Fitting a nanobody to a DUF1659 protein

The surface this nanobody covers is a patch of β-sheet and an adjoining loop on the DUF1659 domain-containing protein from Carboxydothermus. It offers an exposed strand edge, several aromatic rings and positively charged side chains. All structures and changes in binding described here are computed, and none has been measured.

Target: MAVIANKVDTVLRLKLITGDDGSGNPVYAFRSYNNIKPAANNEDLYAVAVALAELTGLPLNGVFRNDTELLYNVQTGG

Starting nanobody: QVQLVESGGGLVQAGGSLRLSCAASGRTSSLNAMGWFRQAPGKEREFVAAINLFIGETYYADSVKGRFTISRDNAKNTVYLQMNSLKPEDTAVYYCAAVDDPWFYVDRPSDYKYWGQGTQVTVSS

Predicted structure:
Amino acid sequence: MAVIANKVDTVLRLKLITGDDGSGNPVYAFRSYNNIKPAANNEDLYAVAVALAELTGLPLNGVFRNDTELLYNVQTGG
Amino acid sequence: QVQLVESGGGLVQAGGSLRLSCAASGRTSSLNAMGWFRQAPGKEREFVAAINLFIGETYYADSVKGRFTISRDNAKNTVYLQMNSLKPEDTAVYYCAAVDDPWFYVDRPSDYKYWGQGTQVTVSS
Repeated sequence: MAVIANKVDTVLRLKLITGDDGSGNPVYAFRSYNNIKPAANNEDLYAVAVALAELTGLPLNGVFRNDTELLYNVQTGG
Repeated sequence: QVQLVESGGGLVQAGGSLRLSCAASGRTSSLNAMGWFRQAPGKEREFVAAINLFIGETYYADSVKGRFTISRDNAKNTVYLQMNSLKPEDTAVYYCAAVDDPWFYVDRPSDYKYWGQGTQVTVSS
């Protein structure tokens, strides 16, 4: 049995600071961008996230990458 | 279309504990976050806690930090609010809410599209 994984979807998620609650605790918003090429490397995605955050005018507090992988068995000897 | 059903509310003495549950059904795979809001009589609905379902981070209003814990089960269809060290000022109707919009503010009620009917929590001194 030889199980391999293919990345079939990638989502880029930004955590942004929108202000505070008056006690110094940050308030957050999220922006998610679908249809990211799964082959994109993390350095390029981070640079894109910085550019997108600049367009919002909100400070970037986190950058998350969510990948979905399809697992399947590659039959051998067939 | 998502339906949210709360349970676990009730009457409890100050200093006590209660656990609320929110079961989500329908198109739950599209949800980005789930959370809890509360509304006391004569007050606006206020943020209590939320969990981002994709990154697993949790967020709390200052008034409940250290006392309340939001969590989810591994199936991601049910969210819990463990409420410890309850105070009379925690008395409110607690609402479960959920977001399917990829762009949302964690503590903004208007960004939450789906709402439960609410469960009463009453804390007596």

Numbering is sequential along each chain, with no antibody scheme applied. In the starting model, CDR3 residues P102, F104 and V106 form backbone hydrogen bonds with target S32, F30 and Y28, while CDR1 and CDR2 meet side chains nearby. Each mutant is compared with the parent sequence, meaning the best design so far.

Problem: What does Y59Q+F104W do to the starting nanobody?

Solution: The mutant is expected to be a much weaker binder. In the parent sequence, Y59 in CDR2 lies against target Y28 and F30, and binder F104 also touches target F30. With one ring removed and the other enlarged, no reliable complex emerges, and either mutation could be responsible.

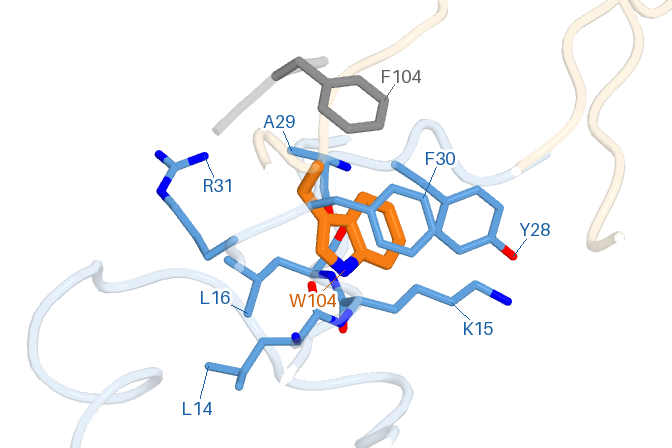
F104W is overlaid on the parent pose near target Y28, F30 and R31, with the old side chain gray, the new one orange and target residues blue. The close-ups each come from a single predicted structure, whose polar contacts are dashed; the text counts only contacts that most of the models share.

Problem: How does Y59K+F104L fare?

Solution: It is predicted to be severely damaging. Both binder rings lose their aromatic character, and the nanobody cannot be placed with confidence. Poorer packing around target F30 is plausible, though the two effects cannot be separated.

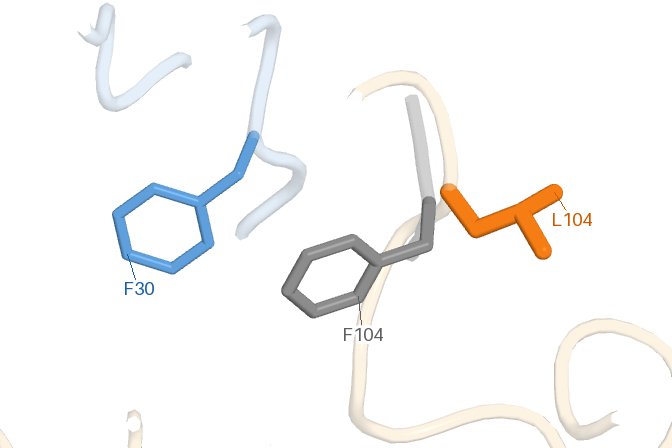
F104L is overlaid on the parent pose beside target F30.

Problem: What follows from P102S+V106L in CDR3?

Solution: The pair is predicted to be tolerated, without a gain, and is not kept. Both backbone hydrogen bonds survive. Position 102 stops packing against target S32, L106 rests on target F30 but no longer on Y28, and binder Y59 picks up target K15. Backbone pairing may matter more here than these particular side chains.

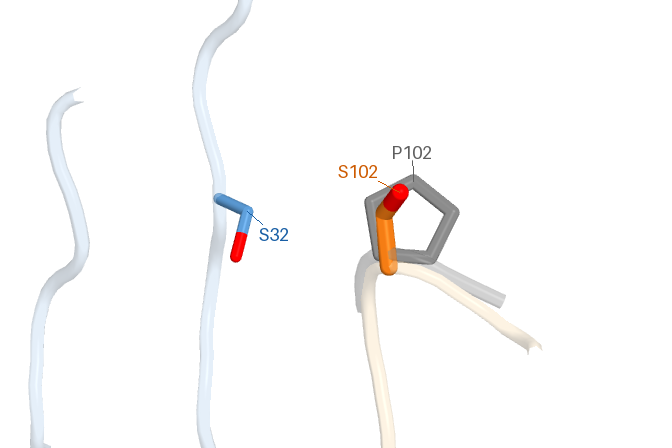
P102S is shown with target S32.

Problem: What is the effect of W103L?

Solution: The predicted effect is strongly negative. Binder W103 lies against target R31 and Y33 and hydrogen-bonds to the backbone of target S32. The mutant's position is uncertain, but leucine probably offers too little surface to replace the indole.

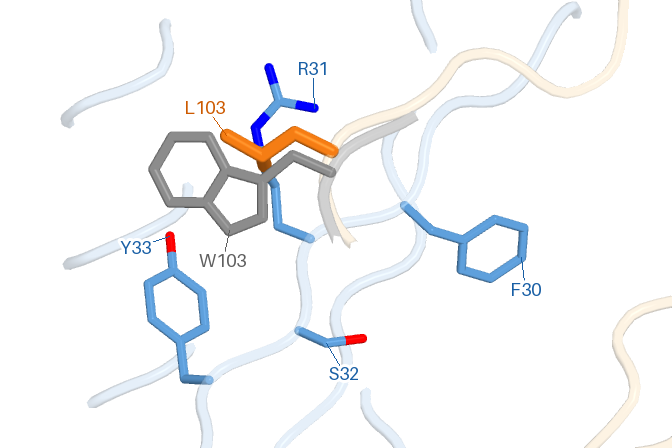
W103L is overlaid on the parent pose near target R31, S32 and Y33.

Problem: And the polar substitution W103Q?

Solution: This mutant underperforms badly in silico and finds no convincing binding mode. Glutamine can donate hydrogen bonds, so the two substitutions together suggest that target R31 and Y33 favor a broad, flat ring.

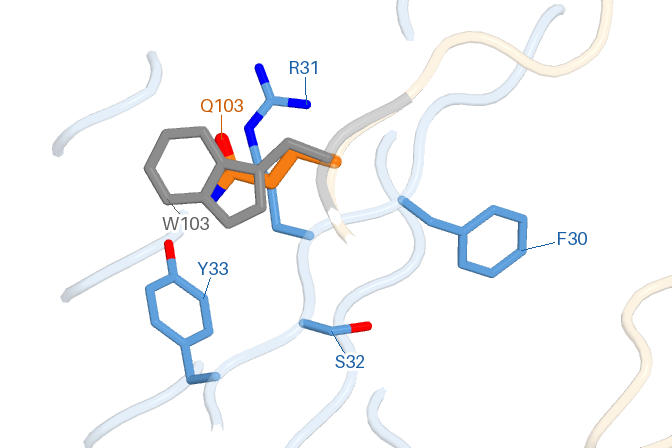
W103Q is overlaid on the parent pose beside target R31, S32 and Y33.

Problem: What happens with Y105R, further along CDR3?

Solution: Predicted binding is about the same, and the parent sequence stays. Tyrosine touches target T18 and A29, whereas arginine leans on target V27. One contact may compensate for the others.

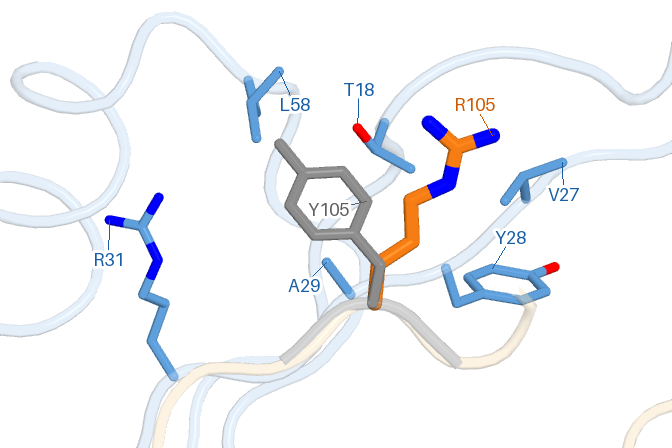
Y105R is shown among target T18, V27 and A29.

Problem: How does CDR2 respond to I55T?

Solution: A far weaker binder is expected. Binder I55 nestles against target F30 and F64, and the mutant yields no dependable structure of the complex. The smaller, more polar threonine presumably suits those hydrophobic rings poorly.

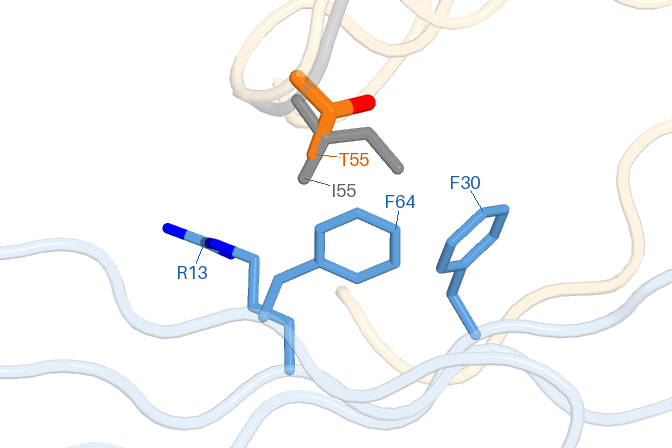
I55T is overlaid on the parent pose near target R13, F30 and F64.

Problem: What comes of N32E+F104Y?

Solution: The pair is predicted to be advantageous, and this mutant becomes the parent sequence. In CDR1, the hydrogen bond from N32 to target R13 becomes a salt bridge from E32. Binder Y104 keeps the backbone bond and packing with target F30. The new charge pair is a likely explanation, but neither mutation is tested alone.

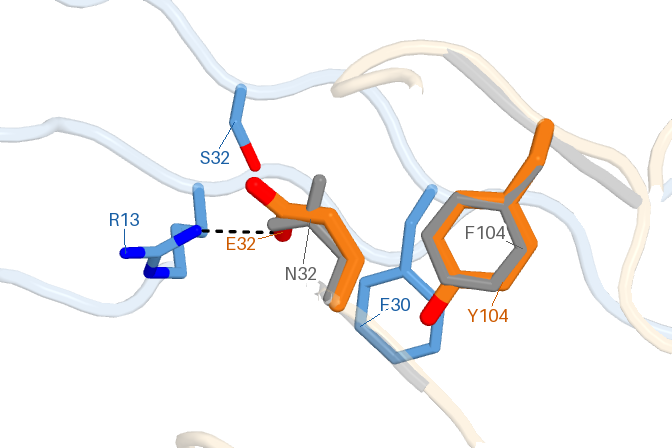
N32E and F104Y are shown with target R13, F30 and S32.

Problem: What does N52D do in CDR2?

Solution: Its predicted effect is sharply negative. Binder N52 only grazes target F30, yet with aspartate the nanobody has no well-defined placement. That faint contact does not explain so large a loss.

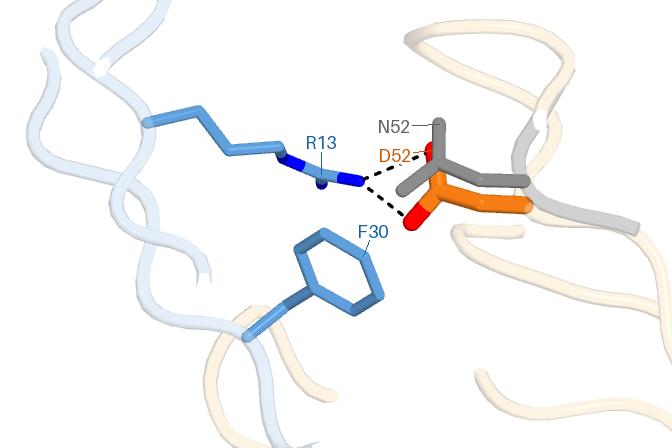
N52D is shown near target R13 and F30.

Problem: How does F54L compare with the parent sequence?

Solution: It underperforms by a wide margin in silico. The ring of F54 in CDR2 rests against target R13, while the mutant's arrangement is unresolved. An aromatic face can interact favorably with arginine, which leucine probably cannot match.

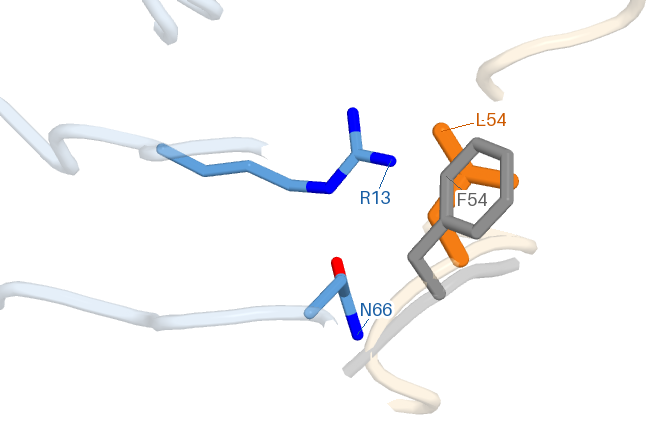
F54L is shown with target R13 and N66.

Problem: What about F54L+Y104F?

Solution: This too is expected to be a much weaker binder, with no trustworthy model of its contacts. Restoring the original phenylalanine opposite target F30 does not offset F54L, which is already damaging in silico by itself.

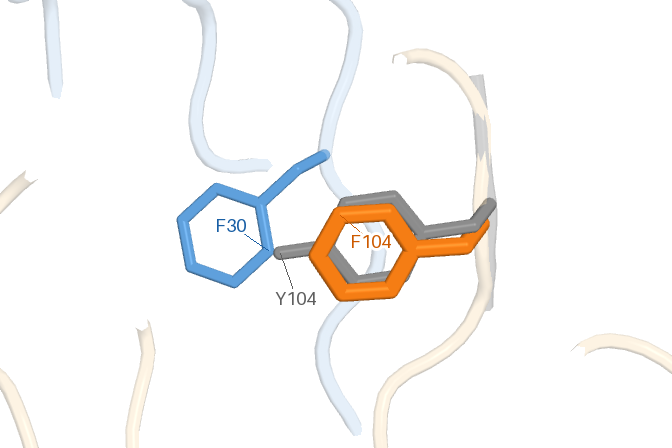
Y104F is shown beside target F30.

Problem: What does P102D do to the paired strand?

Solution: It is predicted to be highly damaging. Binder P102 shares a backbone hydrogen bond with target S32, and the mutant cannot be positioned reliably. Since serine is tolerated in an earlier pair, the trouble may lie in aspartate's charge or shape more than in losing proline.

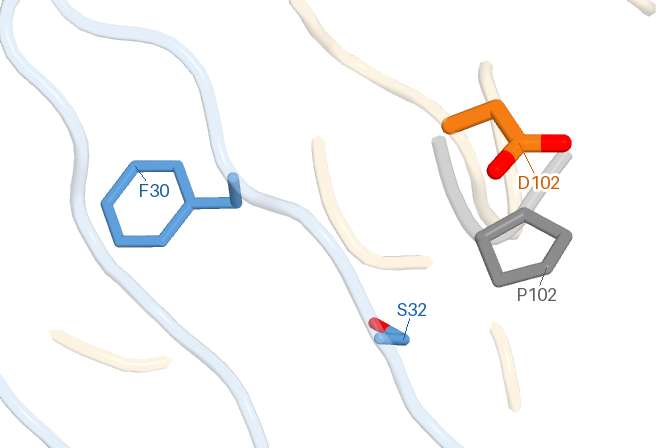
P102D is shown near target F30 and S32.

Problem: How does N52D+Y104F turn out?

Solution: The mutant greatly underperforms in silico. D52 trades the faint touch on target F30 for a salt bridge with target R13, and F104 keeps its contacts with target F30. Binder F54 adds target V11 and N66, and binder Y59 adds target K15. These apparently favorable contacts do not account for the result, which agrees with that of N52D alone.

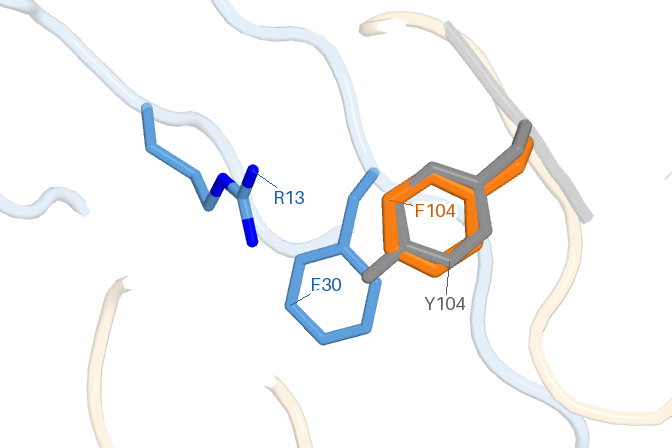
Y104F is shown with target R13 and F30.

Problem: What is the effect of D107A in CDR3?

Solution: The predicted effect is strongly positive, and D107A joins the parent sequence. Aspartate touches target V27, whereas alanine sits against target N25. Binder F47 and Y59 now both reach target P26. Framework residue D62 exchanges its hydrogen bond to target N25 for a backbone bond with target G24, and is no longer close to the like-charged target D21. A small, neutral side chain seems to let this target loop settle against the nanobody.

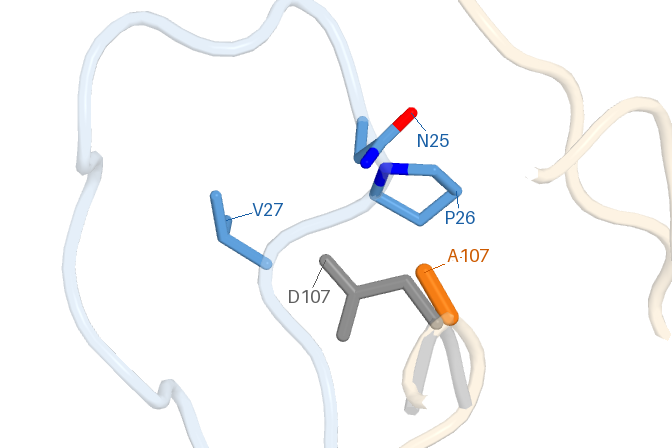
D107A is shown with target N25, P26 and V27.

Problem: What does A107F do at the same position?

Solution: A weaker binder is expected, so alanine stays. Phenylalanine touches target V27 instead of N25, the contacts with target P26 and G24 vanish, and binder D62 again bonds to target N25. This resembles the aspartate arrangement, suggesting that small size matters beyond the removal of charge.

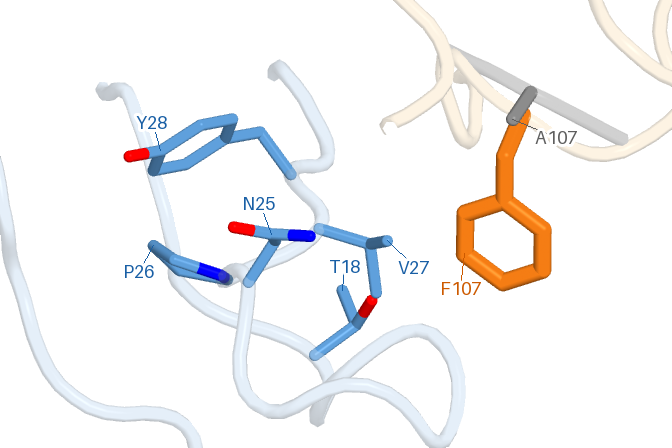
A107F is shown among target N25, P26, V27 and Y28.

Problem: How does Y59N fare?

Solution: It underperforms in silico and is set aside. Tyrosine spans target P26, Y28 and F30, but asparagine reaches only P26. New packing from binder E57 onto target K15 and F30 apparently fails to replace the lost aromatic contacts.

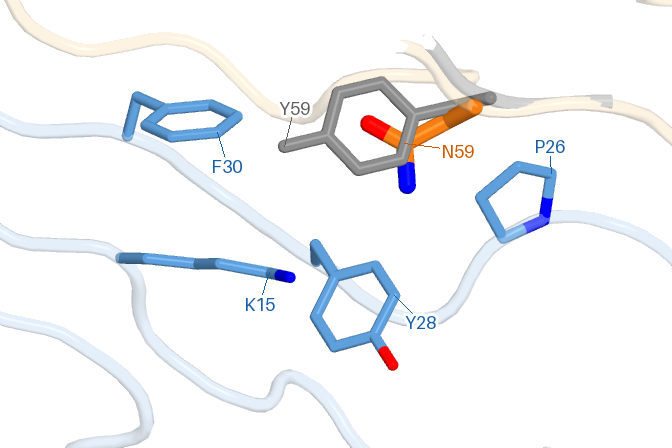
Y59N is shown with target K15, P26, Y28 and F30.

The best design overall is N32E+F104Y+D107A. It is expected to be a much stronger binder than the starting nanobody, although its interface is modelled with only moderate confidence.

Final nanobody: QVQLVESGGGLVQAGGSLRLSCAASGRTSSLEAMGWFRQAPGKEREFVAAINLFIGETYYADSVKGRFTISRDNAKNTVYLQMNSLKPEDTAVYYCAAVDDPWYYVARPSDYKYWGQGTQVTVSS

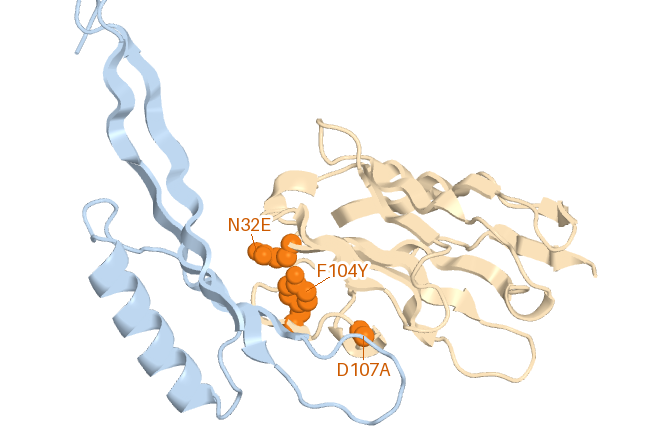
The final complex shows the target in pale blue and the binder in pale orange, with N32E, F104Y and D107A as orange spheres.

The predictions favor a binder whose CDR3 backbone pairs with target Y28, F30 and S32, with tryptophan at 103 against target R31 and Y33. Around target F30 they favor hydrophobic I55 and aromatic Y59 and Y104. Target R13 is met by acidic E32 and aromatic F54, and target K15 by E57, which is never varied. Beside the target loop, position 107 does best with a small, neutral side chain.

Binder positions 102, 105 and 106 allow some variation. The predictions argue against aspartate at 52 or 102, polar threonine at 55, bulk at 107, and removing the rings at 54, 59 or 103.